The target was a glycine cleavage system H-like protein from Staphylococcus aureus. Its site combined an exposed strand, which paired with the binder's backbone, with nearby loops and a short helical patch.

Target sequence: MKKLANYLWVEKVGDLYVFSMTPELQDDIGTVGYVEFVSPDEVKVDDEIVSIEASKTVIDVQTPLSGTIIERNTKAEEEPTILNSEKPEENWLFKLDDVDKEAFLALPEA

Starting nanobody: DVQLVESGGGLVQPGGSLRLSCAASGRGFSDYHVGWFRQAPGKEREFIGAISNGGTIKYYALSEYGRFTISRDNSKNTLYLQMNSLRPEDTAVYYCAASRIPGPFLNVGPDYWGQGTLVTVSS

Predicted structure:
């Protein structure tokens, strides 16, 4: 099941919730040149997760869901342009555990 | 139609701070991607920052990153811009703007504009 949180895709995969770039966000910001993950593992709604500098703008991505970050796409800090990829294995940002399932289900369908 | 009304502009000294507000009226503020632009005398209107309708993504102009913070409160139908470390070159009319049309705010541009609020930074 895949949901939309503004310009992020949110998908439940097994017990984890994966947050990814959308084509709309990629087009909005342009070519990604710098990525920095900025949060601790435990996060609440609206906590800043990652800062992304791109050709058109700098964005701060906030989490739409509370939980515990299990994994960050830290390869993007070394190769920022993977966030411009159309491949799901490249354009993901972070994975949460301990998410309130009702909060996830309240997100719009993708 | 959404109407946007900016407030909070005024005279401030260099190094000072201001908080601008944009009150929205009309339908569905929470459905709009909203942002701030400014226009100095004799210059083109320039993008400052934007925030997605749910607040998940905050956008900042490359030149202004670090000094300005954008936020929104959907329960009050209000967009905010906190400006710190102000400089004389920040003197401009500041405009609130909104877009509902699918697609990137920066690529398509806003559908609705406020009337603007003047910020003057001068010693």
């Amino acid at each position: 099941m895949k949901k939309l949180a503004n310009y992020l895709w949110v998908e439940k995969v097994g017990d984890l919730y994966v947050f990814s770039m959308t084509p709309e966000l990629q087009d909005d910001i342009g070519t990604v040149g710098y990525v920095e993950f900025v949060s601790p593992d435990e996060v609440k709604v609206d906590d800043e997760i990652v800062s992304i500098e791109a050709s058109k703008t700098v964005i701060d991505v906030q989490t739409p869901l509370s939980g515990t970050i299990i994994e960050r796409n830290t390869k993007a800090e070394e190769e920022p342009t993977i966030l411009n990829s159309e491949k799901p294995e490249e354009n993901w940002l972070f994975k949460l555990d301990d998410v309130d399932k009702e909060a996830f289900l309240a997100l719009p369908e993708a | 139609d959404v109407q946007l009304v900016e407030s909070g502009g005024g005279l401030v000294q260099p190094g000072g701070s201001l908080r601008l507000s944009c009150a929205a009226s009309g339908r569905g503020f929470s459905d709009y991607h909203v942002g701030w632009f400014r226009q100095a005398p004799g210059k083109e209107r320039e993008f400052i920052g934007a925030i997605s309708n749910g607040g998940t993504i905050k956008y900042y102009a490359l030149s202004e990153y670090g000094r300005f913070t954008i936020s929104r409160d959907n329960s009050k139908n209000t967009l905010y811009l906190q400006m710190n470390s102000l400089r004389p070159e920040d003197t401009a009319v500041y405009y609130c703007a909104a877009s509902r049309i699918p697609g990137p705010f920066l690529n398509v541009g806003p559908d609705y504009w406020g009337q603007g609020t003047l910020v003057t930074v001068s010693s």

All structures and outcomes here came from evaluating computer-built complexes, and none was measured. Residues are numbered sequentially along each chain, not by an antibody scheme.

## Design 1: Gly103Glu

In the binder's CDR3 loop, glycine 103 was changed to glutamate. The glycine's backbone had hydrogen-bonded to target Tyr7. The mutation was predicted to destabilize the complex. That bond survived, but hydrogen bonds elsewhere to target Asn6, Ser51 and Gln62 disappeared, suggesting that the added side chain shifted the fit.

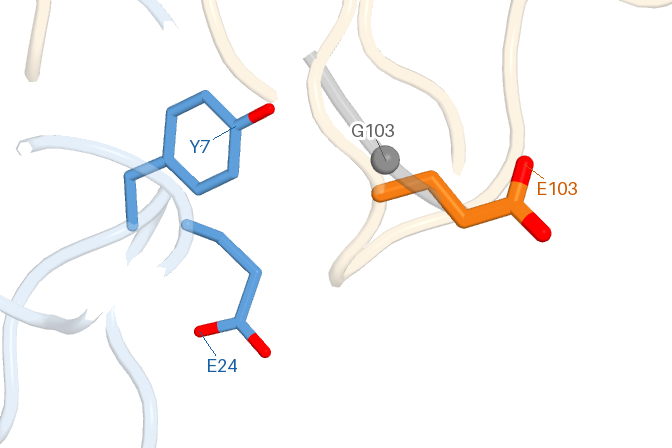
Gly103Glu near target Tyr7 and Glu24, with the old residue gray, the new one orange and target residues blue. These views use one predicted model apiece and draw its polar contacts as dashes; only those that persist from model to model count as bonds in the text.

## Design 2: Leu106Trp

CDR3 leucine 106, which only grazed target Lys56 and Thr57, was mutated to tryptophan. Predicted binding was stronger, and this became the running best. Tryptophan rested against both residues and hydrogen-bonded to the backbone of target Asp28. Its large ring probably bridged a gap that leucine could not, outweighing the loss of binder Gly103's bond to target Tyr7.

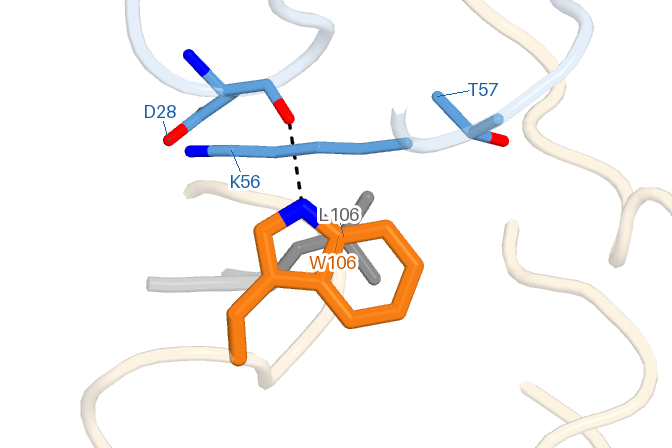
Leu106Trp with target Asp28, Lys56 and Thr57.

## Design 3: Gly55Asn

In CDR2, glycine 55 went to asparagine, at a spot where the backbone bonded to target Gln62. The calculation favored the mutation, and it was kept. Asparagine preserved that bond and leaned against target Asp46, so the gain plausibly came from covering more surface.

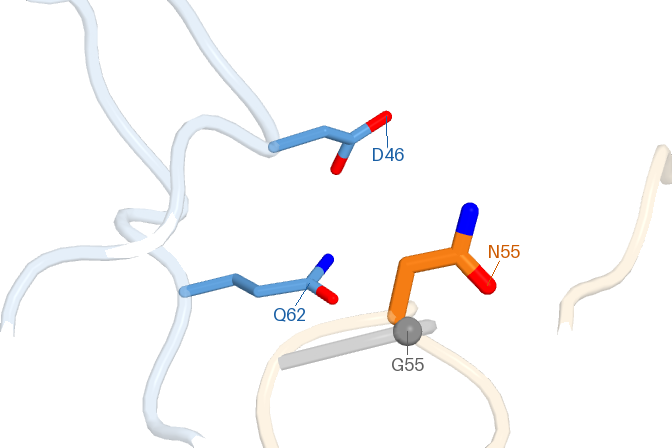
Gly55Asn beside target Asp46 and Gln62.

## Design 4: Thr56Leu

CDR2 threonine 56 was changed to leucine. It had hydrogen-bonded to target Asn6, touched Leu8 and paired backbones with Gln62. This design came out behind in the prediction. Leucine kept the pairing but lay against target Ala5, Thr63 and Pro64 instead, apparently a poor trade for threonine's polar bond and compact fit.

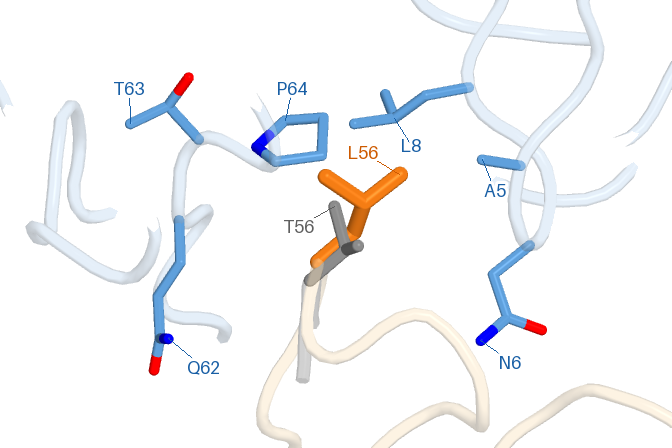
Thr56Leu among target Ala5, Asn6, Leu8, Gln62, Thr63 and Pro64.

## Design 5: Gly103Asn

Binder glycine 103, by now just brushing target Asp28, was mutated to asparagine. The change was computed to be unfavorable. The backbones of binder residues 102 and 103 gained bonds to target Tyr7, but binder Trp106 lost touch with target Lys56, hinting at a costly loop rearrangement.

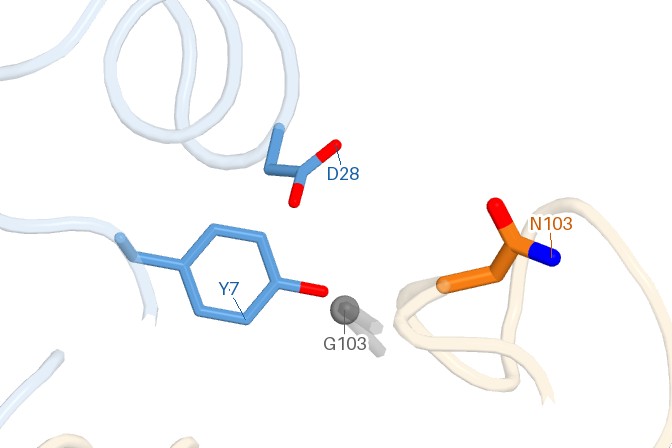
Gly103Asn with target Tyr7 and Asp28.

## Design 6: Lys58Val

CDR2 lysine 58 was switched to valine. Lysine had paired backbones with target Asp60 and both touched and hydrogen-bonded to target Gln62. Predicted binding was essentially unchanged, and the running best kept lysine. Valine retained the pairing and the contact without the bond to Gln62, which therefore seemed dispensable.

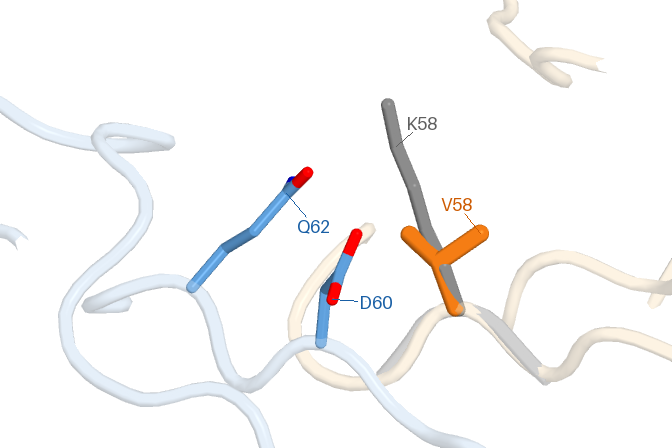
Lys58Val opposite target Asp60 and Gln62.

## Design 7: Lys58Trp

The same lysine 58, lying against target Asp60 and Gln62, was next mutated to tryptophan. The calculation strongly disfavored it. No reliable bound arrangement emerged, so contacts could not explain the result, though the ring may have been too bulky beside the paired strands.

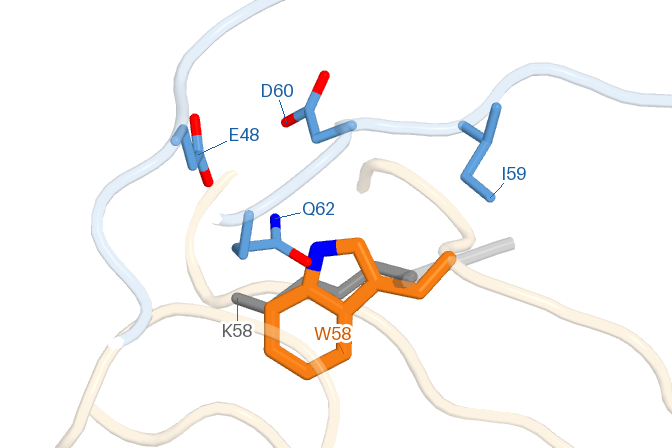
Lys58Trp near target Glu48, Ile59, Asp60 and Gln62.

## Design 8: Trp106Tyr

Binder tryptophan 106, which linked the target's Asp28 backbone to Lys56 and Thr57, was changed to tyrosine. Predicted binding was weaker. Tyrosine touched target Lys56 and bonded to its backbone, but gave up Asp28 and Thr57. Like leucine, it seemed unable to span both sides.

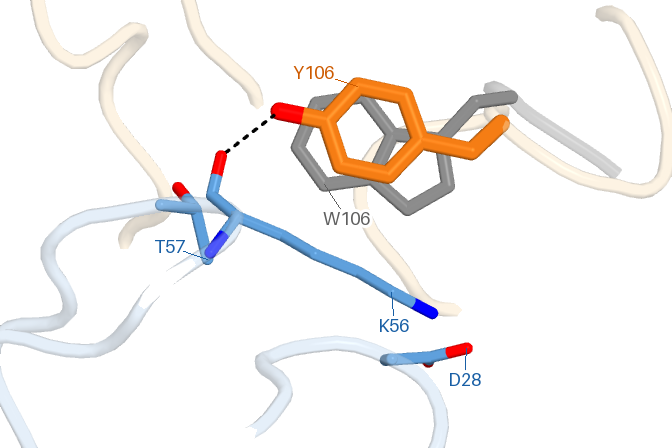
Trp106Tyr with target Asp28, Lys56 and Thr57.

## Design 9: Tyr59Asn

CDR2 tyrosine 59, nestled against target Leu25 and Ile59, was mutated to asparagine. This was predicted to destabilize the complex greatly. Asparagine still met target Ile59 and bonded to Thr57, but no longer reached Leu25, and binder Pro104 and Trp106 lost contacts too. A small polar group was probably poor cover for this hydrophobic patch.

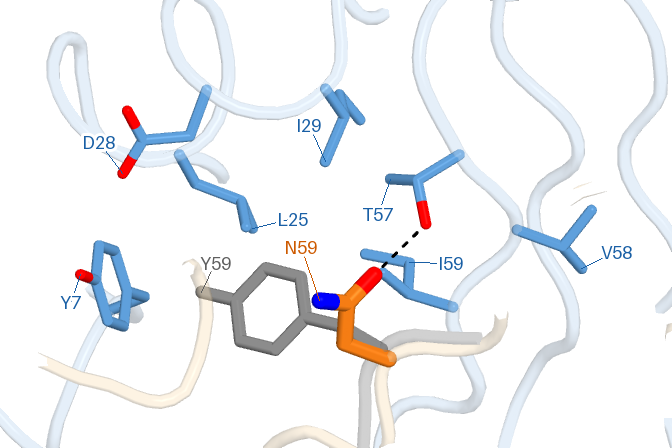
Tyr59Asn amid target residues including Leu25, Thr57 and Ile59.

## Design 10: Ser52Asp

CDR2 serine 52, which rested against target Asn6, was changed to aspartate. The design came out ahead in the prediction and became the running best. Aspartate added a hydrogen bond to Asn6, while binder Ile57 gained contact with target Tyr7. The short carboxylate likely made a well-placed acceptor for the target's amide.

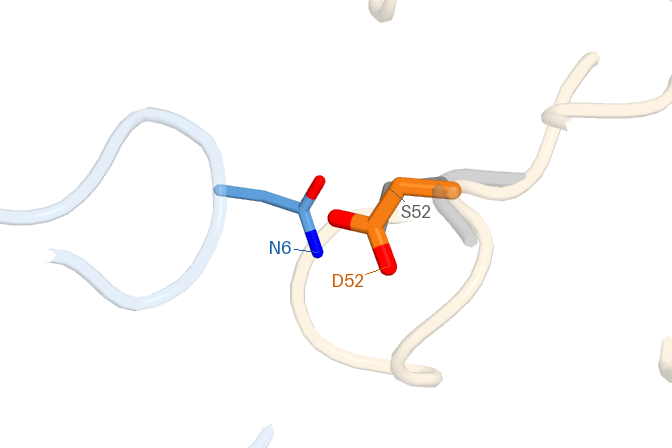
Ser52Asp next to target Asn6.

## Design 11: Gly103Lys

Binder glycine 103, still only skimming target Asp28, went to lysine. The mutation was disfavored by the calculation. Lysine formed a salt bridge with Asp28, yet binder Ile57 and Tyr59 came away from target Leu25. As with glutamate and asparagine, replacing glycine may have disturbed a loop shape that seated the rest of the interface.

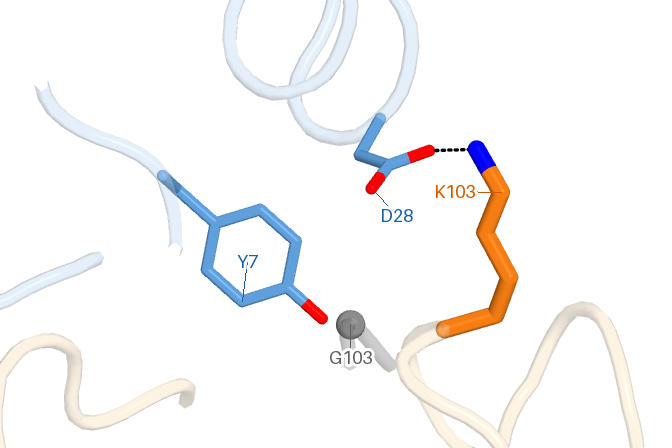
Gly103Lys alongside target Tyr7 and Asp28.

## Design 12: Asp52Leu

Binder aspartate 52, hydrogen-bonded to target Asn6, was mutated to leucine. The swap was computed to be unfavorable. Leucine touched target Asn6 and Tyr7, but its side chain could not hydrogen-bond, which probably cost more than the extra contact returned.

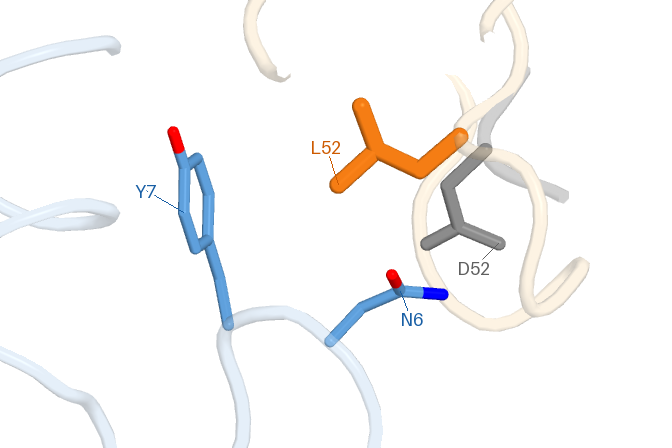
Asp52Leu with target Asn6 and Tyr7.

## Design 13: Tyr59Leu

Binder tyrosine 59 was changed to leucine where it met target Leu25 and Ile59. Predicted binding was much weaker. Leucine contacted target Thr57 and Ile59 but missed Leu25, and binder Tyr60 lost its backbone bond to target Thr57. Hydrophobicity alone seemed insufficient without the ring's reach.

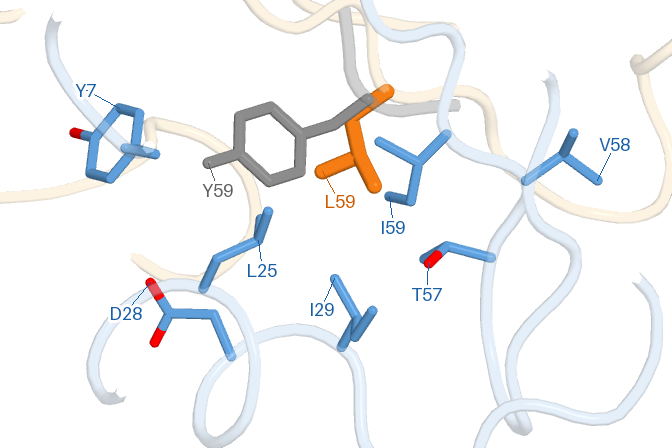
Tyr59Leu amid target residues including Leu25, Thr57 and Ile59.

## Design 14: Pro102Leu

CDR3 proline 102, which sat against target Tyr7, was mutated to leucine. The prediction put this design behind the running best. Leucine kept that contact, but binder Trp106 lost its hold on target Asp28 and Lys56. Proline's rigidity may have helped position the loop.

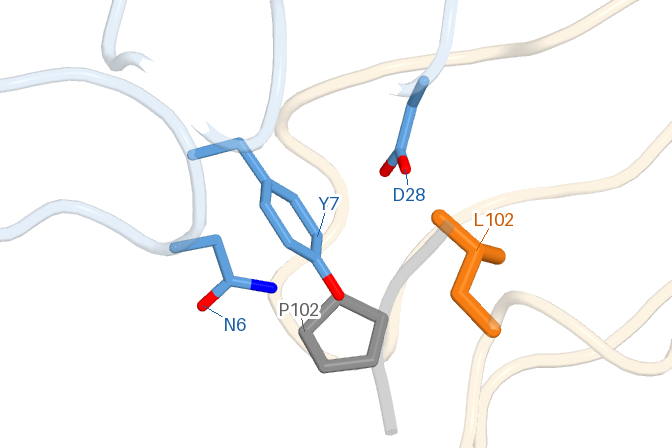
Pro102Leu near target Asn6, Tyr7 and Asp28.

## Design 15: Pro104Tyr

CDR3 proline 104, in contact with target Asp28, was switched to tyrosine. The mutation was predicted to destabilize the complex. Tyrosine found no consistent partner, and binder Trp106 again let go of target Asp28 and Lys56, suggesting that this proline also supported the loop's shape.

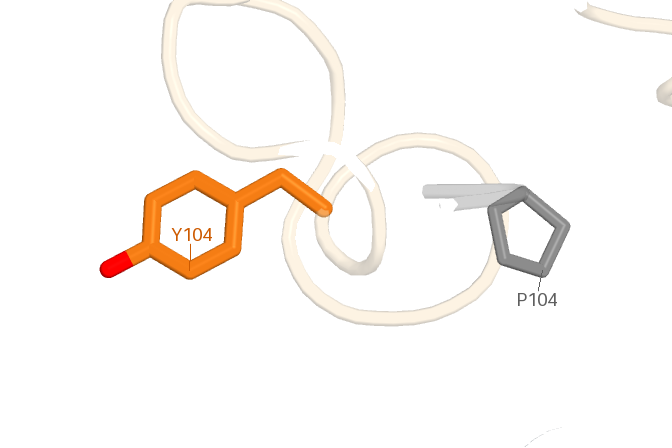
Pro104Tyr, with the earlier binder superimposed on the new pose.

## Design 16: Asp52Arg

Binder aspartate 52, the hydrogen-bond partner of target Asn6, was changed to arginine. The design came out far behind in the prediction. Arginine bonded to target Tyr7 and formed a salt bridge with target Asp28, but neither it nor binder Asn53 bonded to Asn6 any longer. The long side chain apparently overshot, unsettling CDR2.

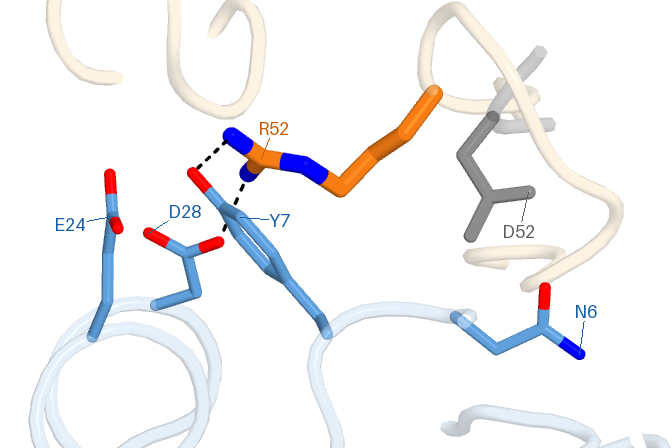
Asp52Arg with target Asn6, Tyr7, Glu24 and Asp28.

## The overall best

Design 10 was the best, combining leucine 106 to tryptophan, glycine 55 to asparagine and serine 52 to aspartate. Its predicted binding was far stronger than the starting nanobody's, and its interface was modelled with confidence.

Final sequence: DVQLVESGGGLVQPGGSLRLSCAASGRGFSDYHVGWFRQAPGKEREFIGAIDNGNTIKYYALSEYGRFTISRDNSKNTLYLQMNSLRPEDTAVYYCAASRIPGPFWNVGPDYWGQGTLVTVSS

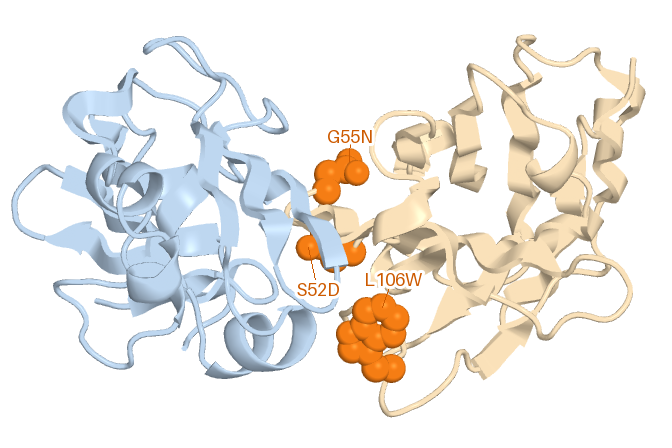
The final complex, with the target pale blue, the binder pale orange and the mutated side chains as orange spheres.

## What this target wanted

The predictions favored a binder built on backbone pairing, with its Thr56, Lys58 and Tyr60 running along target Gln62, Asp60 and Val58. Binder Ile57 and Tyr59 covered the hydrophobic patch at target Leu25 and Ile59, and framework Leu62 and Tyr65 extended the interface, although Ile57 and the framework were never varied.

In CDR2, the calculation preferred an aromatic ring at 59, a short hydrogen-bond acceptor at 52, asparagine over glycine at 55 and threonine over leucine at 56. Position 58 accepted lysine or valine. In CDR3, it favored a bridging tryptophan at 106, with Pro102, Gly103 and Pro104 left intact.

The changes most worth avoiding, by prediction, were shrinking binder Tyr59 or placing tryptophan at 58 or arginine at 52. New salt bridges to target Asp28 did not pay off when established contacts were lost along the way.